# Editing a nanobody against a Methylorubrum tail assembly chaperone

Target, the tail assembly chaperone from Methylorubrum: MKLSALKTDTTNTQGRWVGQIPGLGDLRLKVRPAGNADHRRRLDELLRAVPRADRLRGLAPEKQREIEAEAILDAVLFGWDGVEGDGTIGAADQPLPFERETAKALLTDPAYQMLRDAVDWAADAVAVEAQQDRNDDEGNS

Starting nanobody, numbered sequentially along the chain: DVQLQESGGGLVQAGGSLRLSCAASGSVDPNMLRGWWRQAPGKEREFVARIINGRFTKLADSVKGRFTISIDSAENTLALQMNRLKPEDTAVYYCFAQDDVKYWGQGTQVTVSS

This is the structural model for those sequences.
């Protein structure tokens, strides 16, 4: 029995590293599945904090982007590798550390939509990986 | 427990439209992530679209502007409206739902002929 076969898959609660993101070279993201329980709860909480009149008129695009980014950082995105600063955000050509305030700024800024799309792609891909999640179902009866 | 059943697949000429539906047995949490993935022969599964909390949608770039994901609130049925279909959209389409557990449908074949 190989030791790796005995290791518990913690992807749902701790996330995993995802690479080979289309069009994005060496970028890797550490993500939990999109739509995990914490993600869904945070989206609901943040939406309910918006005044009802504004919800009924439709959220302004920037407000929706902010809600989505906040929930992603609370429940989905936990790290990145292969992001370098540009001299304005982080030191030019040096690794950009994963920090909440930096990540929030990039995920809410339309100029960095490519990063947001990468996060969505990675988290949606992880969400449909079924093999280890079936083991997490064993206690229901 | 939730079981998912797709319907609406079939054969259509390029440029045509199909509407897929996904019915769920049992009570479905309105905040579930629900969506569609597809798999063409010899290829890995490909993300198509998903909706979270009945509101937060994402579509793959390859289908943006042609496909629409929605939930029929009266029936609580997930739908995928597929317009301007292309031969490369040919695949088995799988309905997917997630809360703390992942649920997959059995798949429905969509074939787009030239």
């Amino acid at each position: 029995m190989k030791l790796s076969a005995l290791k518990t898959d913690t992807t749902n609660t701790q996330g995993r590293w995802v690479g080979q993101i289309p069009g994005l070279g060496d970028l890797r993201l550490k993500v939990r599945p999109a739509g995990n329980a914490d993600h869904r709860r945070r989206l609901d909480e943040l939406l309910r904090a918006v005044p009802r009149a504004d919800r009924l008129r439709g959220l302004a695009p920037e407000k929706q982007r902010e809600i989505e980014a906040e929930a992603i950082l609370d429940a989905v995105l936990f790290g990145w590798d292969g992001v370098e600063g540009d001299g304005t955000i982080g030191a030019a050509d040096q690794p950009l550390p994963f920090e909440r305030e930096t990540a929030k700024a990039l995920l809410t800024d339309p100029a960095y939509q490519m990063l947001r799309d990468a996060v969505d792609w990675a988290a949606d891909a992880v969400a449909v990986e079924a093999q280890q999640d079936r083991n997490d179902d064993e206690g229901n009866s | 427990d939730v079981q998912l059943q797709e319907s609406g697949g079939g054969l259509v000429q390029a440029g045509g439209s199909l509407r897929l539906s996904c019915a769920a047995s049992g009570s479905v949490d309105p905040n579930m992530l629900r969506g569609w993935w597809r798999q063409a022969p010899g290829k890995e599964r490909e993300f198509v679209a998903r909706i979270i909390n009945g509101r937060f949608t994402k579509l793959a770039d390859s289908v943006k502007g042609r496909f629409t994901i929605s939930i029929d609130s009266a029936e609580n049925t997930l739908a995928l409206q597929m317009n301007r279909l292309k031969p490369e959209d040919t695949a088995v389409y799988y309905c997917f739902a997630q809360d703390d557990v992942k649920y997959w449908g059995q798949g429905t074949q969509v074939t787009v002929s030239s």

Every structure and binding outcome here comes from a computed prediction, not a measurement.

## 1. F56M

The starting nanobody serves as the template, the best design so far. F56M replaces a CDR2 ring that rests against target L43, Q64, I67 and E68. Adding this edit to the binder is predicted to make binding far weaker.

No reliable pose emerges, so the contacts of M56 are unknown. A flexible methionine may be a poor substitute for a broad, rigid ring on this helical surface.

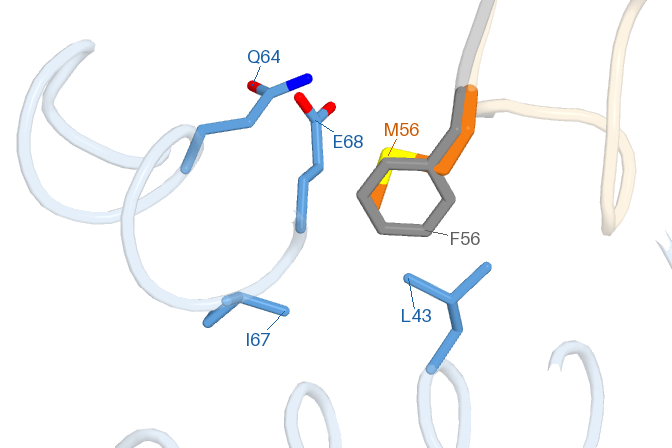
F56M beside target L43, Q64, I67 and E68, with the old side chain in gray, the new one in orange and target residues in blue. Dashes in these pictures mark polar contacts in a single prediction; the text goes by what most predictions agree on, which may be fewer bonds.

## 2. D100R

D100R reverses the charge of a CDR3 residue that has no stable contact with the target. With this edit, the modelled complex seems about as tightly bound, and the template is unchanged.

R100 finds no lasting partner either, which probably explains why the reversal matters so little.

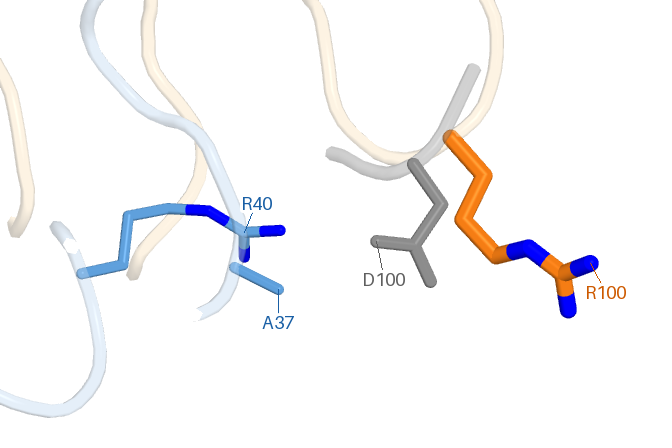
D100R with target A37 and R40.

## 3. D99Y

D99Y puts an aromatic ring in place of a CDR3 aspartate that only grazes target R40. The predicted effect is detrimental, and the edit is dropped.

Y99 makes no persistent contact with the target. The aspartate may offer a useful attraction to the positive R40 even without close contact, and a neutral tyrosine would forfeit it.

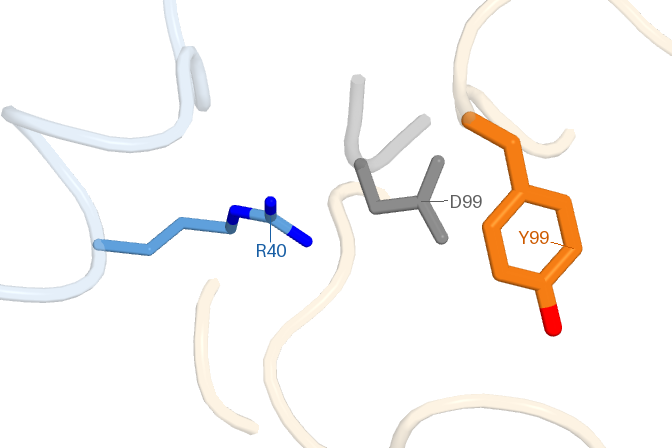
D99Y with target R40.

## 4. F56D

F56D exchanges the CDR2 ring lying on target L43, Q64, I67 and E68 for a short, acidic side chain. Should the binder carry this edit, its affinity is expected to fall sharply, so F56 stays.

The design cannot be placed on the target with confidence. Aspartate probably removes the nonpolar cover over L43 and I67 while bringing a negative charge close to E68.

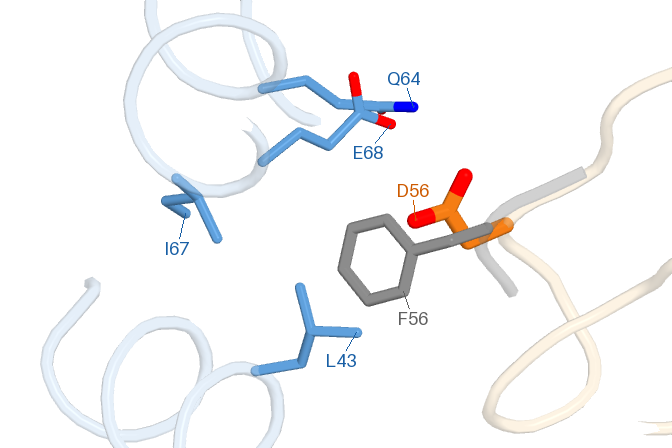
F56D laid onto the template's pose, with target L43, Q64, I67 and E68.

## 5. N53W

N53W enlarges a CDR2 residue that lies against target R40 and hydrogen-bonds to its backbone. Modelling suggests that the binder loses a great deal of affinity, and the edit is set aside.

W53 keeps the hydrogen bond but leans on target D44 instead of R40. That bond alone therefore seems insufficient, and the close fit of asparagine against R40 may matter as well.

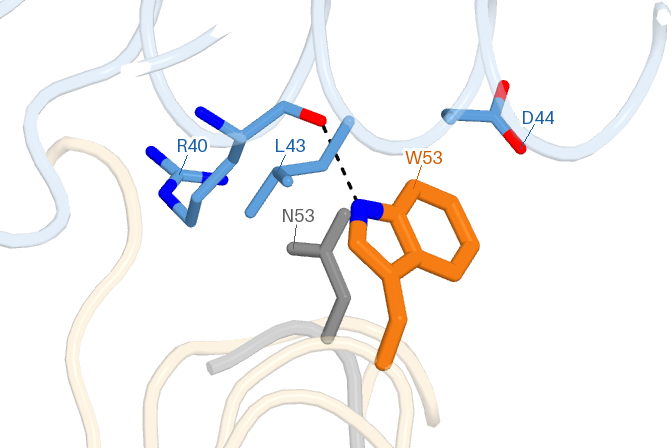
N53W with target R40, L43 and D44.

## 6. K58R

K58R keeps the positive charge of a CDR2 lysine that forms salt bridges with target D117 and D120 and sits against D120. This design is predicted to be a better binder than the template, and it becomes the new template.

R58 lies along target D120 and D124, and its salt bridge is now with D124. Since the charge is the same, the gain probably reflects the longer reach and flat guanidinium group of arginine, which seem to suit this acidic stretch of helix.

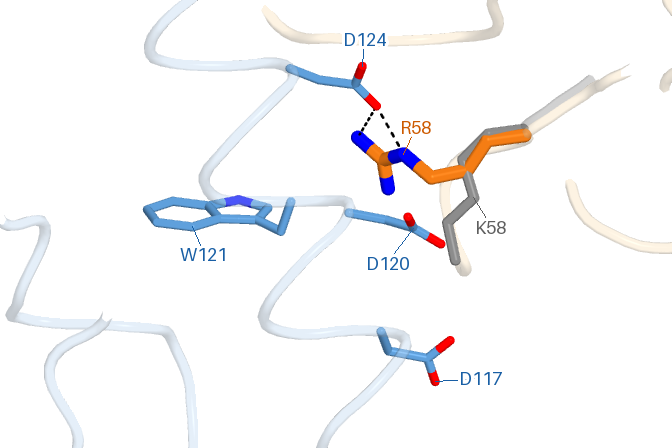
K58R with target D117, D120, W121 and D124.

## 7. R58S

R58S shortens the binder arginine that touches target D120 and pairs with D124. Adding this edit is expected to make binding weaker, so R58 is retained.

S58 hydrogen-bonds to D124, but the pose moves. Binder N53 loses its hold on target R40 and binder L33 leaves target A34, while binder N31 and F96 meet target D44 and Q131, respectively. A small polar group seems to replace the salt bridge only in part.

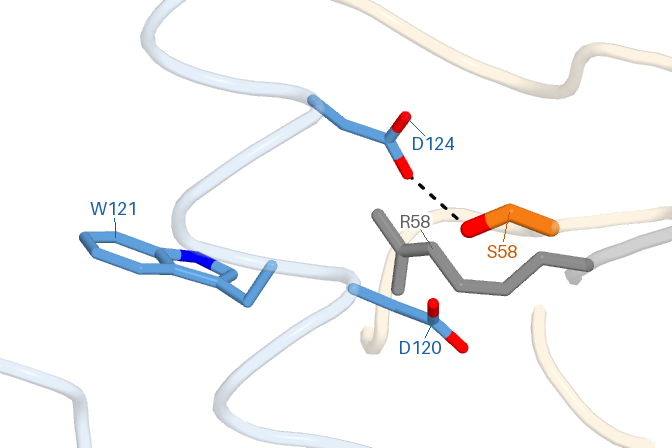
R58S with target D120, W121 and D124.

## 8. R58I

R58I places a branched, nonpolar side chain where the binder's arginine meets target D120 and D124. With this edit, the modelled complex seems far more loosely bound, and the template stands.

The prediction settles on no dependable pose. Isoleucine can offer the aspartates neither a charge nor a side-chain hydrogen bond, which may explain why it fares worse than serine.

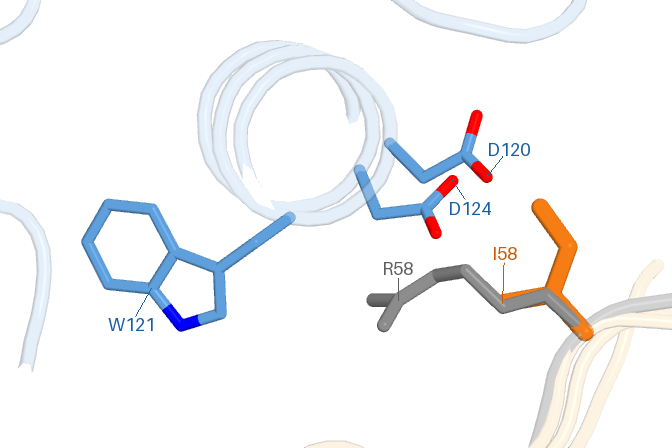
R58I laid onto the template's pose, with target D120, W121 and D124.

## 9. D100E

D100E lengthens an acidic CDR3 residue that still lacks a regular target partner. The computed effect is inconsequential, and the edit is not carried forward.

E100 just brushes target A37, and elsewhere binder R50 gains a salt bridge with target D120. Taken with D100R, this suggests that binder position 100 is peripheral and accepts either charge.

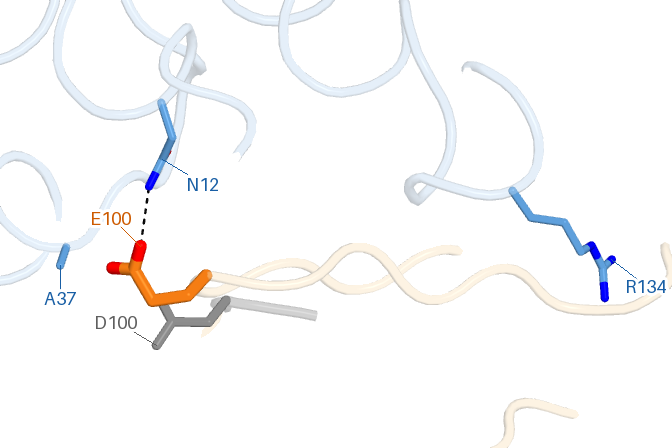
D100E with target N12, A37 and R134.

## 10. D29T

D29T removes a negative charge from CDR1. D29 pairs with target R40 in the starting design but has no stable target contact in the current template. Should the binder carry this edit, its affinity is predicted to rise, and K58R+D29T becomes the template.

T29 makes no lasting contact either. The changes lie elsewhere, as binder I52 settles against target R40 and binder D100 hydrogen-bonds to target N12. The benefit may come indirectly from an adjustment of the loops, since contacts at position 29 do not explain it.

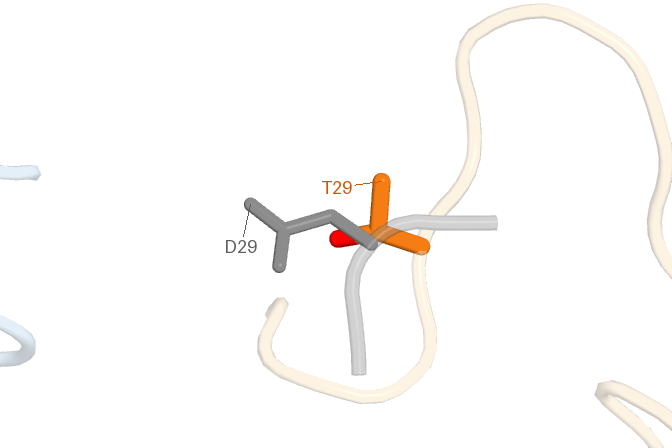
D29T, with no target residue near enough to be drawn.

## 11. R55V

R55V shortens the binder's R55, a CDR2 residue that rests on target L47. Modelling suggests that the binder loses affinity, so the arginine stays.

V55 only skims target L47 and Q64, although binder R50 gains a salt bridge with target D120. The long aliphatic stem of arginine probably covers the leucine in a way that valine, though hydrophobic, is too short to match.

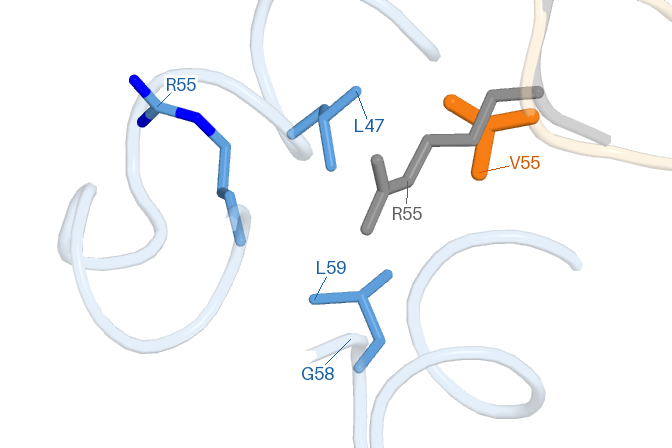
Binder edit R55V with the target's L47, R55, G58 and L59.

## 12. F56M

F56M is now made in the K58R+D29T template, where the ring still contacts target L43, Q64, I67 and E68. The design is predicted to be a far worse binder than the template and is discarded.

M56 reaches L43 and E68 but not Q64 or I67. Binder L33 comes away from target A34 and G35, and binder I52 trades target R40 for A34. New polar links from binder R50 to target D120 and from binder N53 to target D44 do not appear to compensate. The ring seems necessary to cover the whole patch, and it may also steady neighbouring contacts.

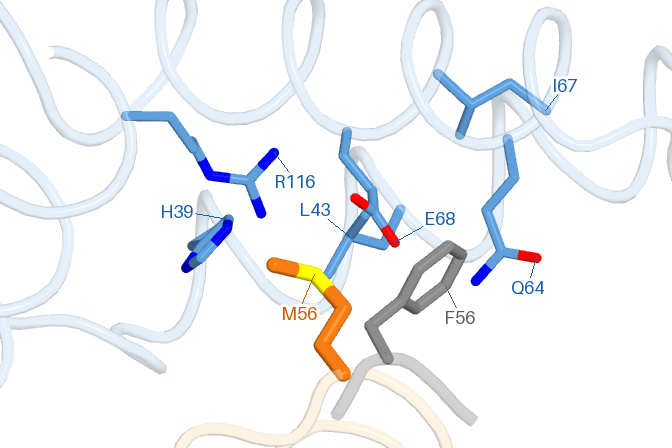
F56M with target H39, L43, Q64, I67, E68 and R116.

## 13. D99Q

D99Q neutralises a CDR3 aspartate that, in this template, forms a salt bridge with target R40. The predicted effect is strongly detrimental, and D99 is kept.

Q99 holds R40 only through a backbone hydrogen bond. Binder L33 loses target A34 and binder D100 loses target N12, while binder R50 gains its bridge to target D120. As with D99Y, the likely cost is the missing negative charge near R40.

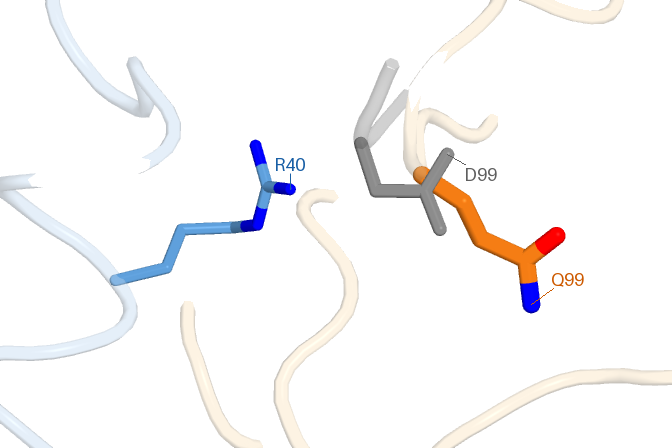
D99Q with target R40, the old binder laid onto the new pose.

## 14. R58Y

R58Y substitutes a neutral aromatic ring for the binder arginine that lies along target D120 and bridges to D124. Should the binder carry this edit, its affinity is expected to drop steeply, so the template is unchanged.

The binder shifts on the target, and Y58 has no consistent contact. Bulk apparently cannot replace a positive charge beside these aspartates, and the tyrosine hydroxyl does not recover the hydrogen bond that serine makes.

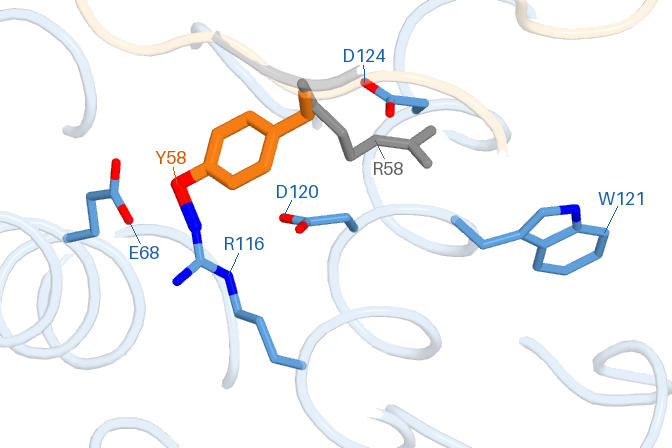
R58Y with target E68, R116, D120, W121 and D124.

## 15. N53V

N53V introduces a branched, nonpolar residue where the CDR2 asparagine touches target R40 and hydrogen-bonds to its backbone. Modelling suggests a large loss of affinity, and the edit is not kept.

V53 still touches R40, but the hydrogen bond is gone and the pose changes. Binder L33, R50 and F96 lose their packing against target A34, D124 and V128, respectively. Binder R50 gains a salt bridge with target D120, and binder D99 a backbone hydrogen bond to R40. Tryptophan keeps only the bond to R40 and valine only the packing, so asparagine probably suits the site by supplying both.

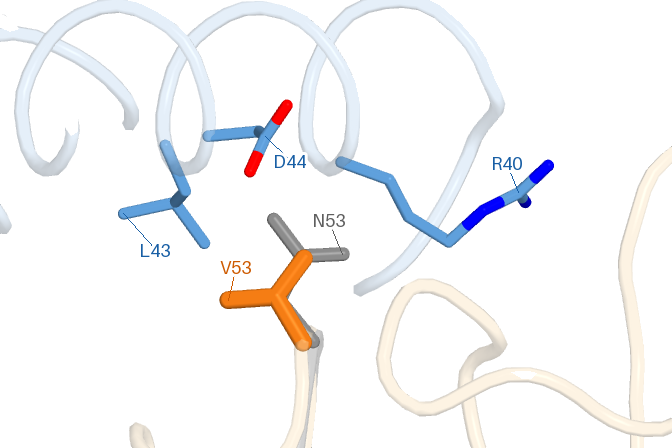
N53V with target R40, L43 and D44.

## The final design and what the predictions favor

The best design is K58R+D29T. It is predicted to bind far better than the starting nanobody, and its interface is modelled with confidence.

Final sequence: DVQLQESGGGLVQAGGSLRLSCAASGSVTPNMLRGWWRQAPGKEREFVARIINGRFTRLADSVKGRFTISIDSAENTLALQMNRLKPEDTAVYYCFAQDDVKYWGQGTQVTVSS

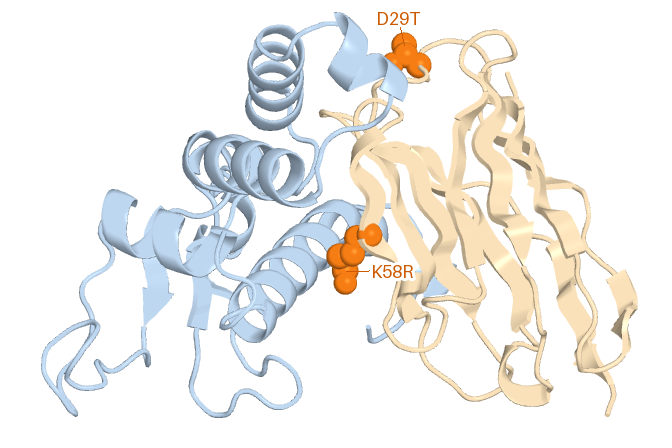
The whole final complex, with the target in pale blue, the binder in pale orange and the side chains changed by K58R+D29T as orange spheres.

The predictions favor an interface built around the binder's CDR2. Position 56 calls for a broad ring such as phenylalanine over target L43, Q64, I67 and E68. Position 53 suits a compact, polar asparagine that both fits against target R40 and bonds to its backbone. Position 58 prefers a positive charge beside target D120 and D124, with arginine ahead of lysine, and position 55 appears to need enough length to rest on target L47.

Outside CDR2, the predictions favor aspartate at binder position 99, facing target R40, and threonine over aspartate at position 29. Position 100 tolerates arginine or glutamate, at least before D29T is added. Binder L33 contacts target A34 and G35, and binder W37, F96, K102 and W104 gather around target V128, although no edit tests their importance.

The changes to avoid, on these predictions, are replacing the ring at binder position 56 with a flexible or acidic side chain, removing the charge at 58 or 99, shortening 55, and putting a bulky or nonpolar residue at 53.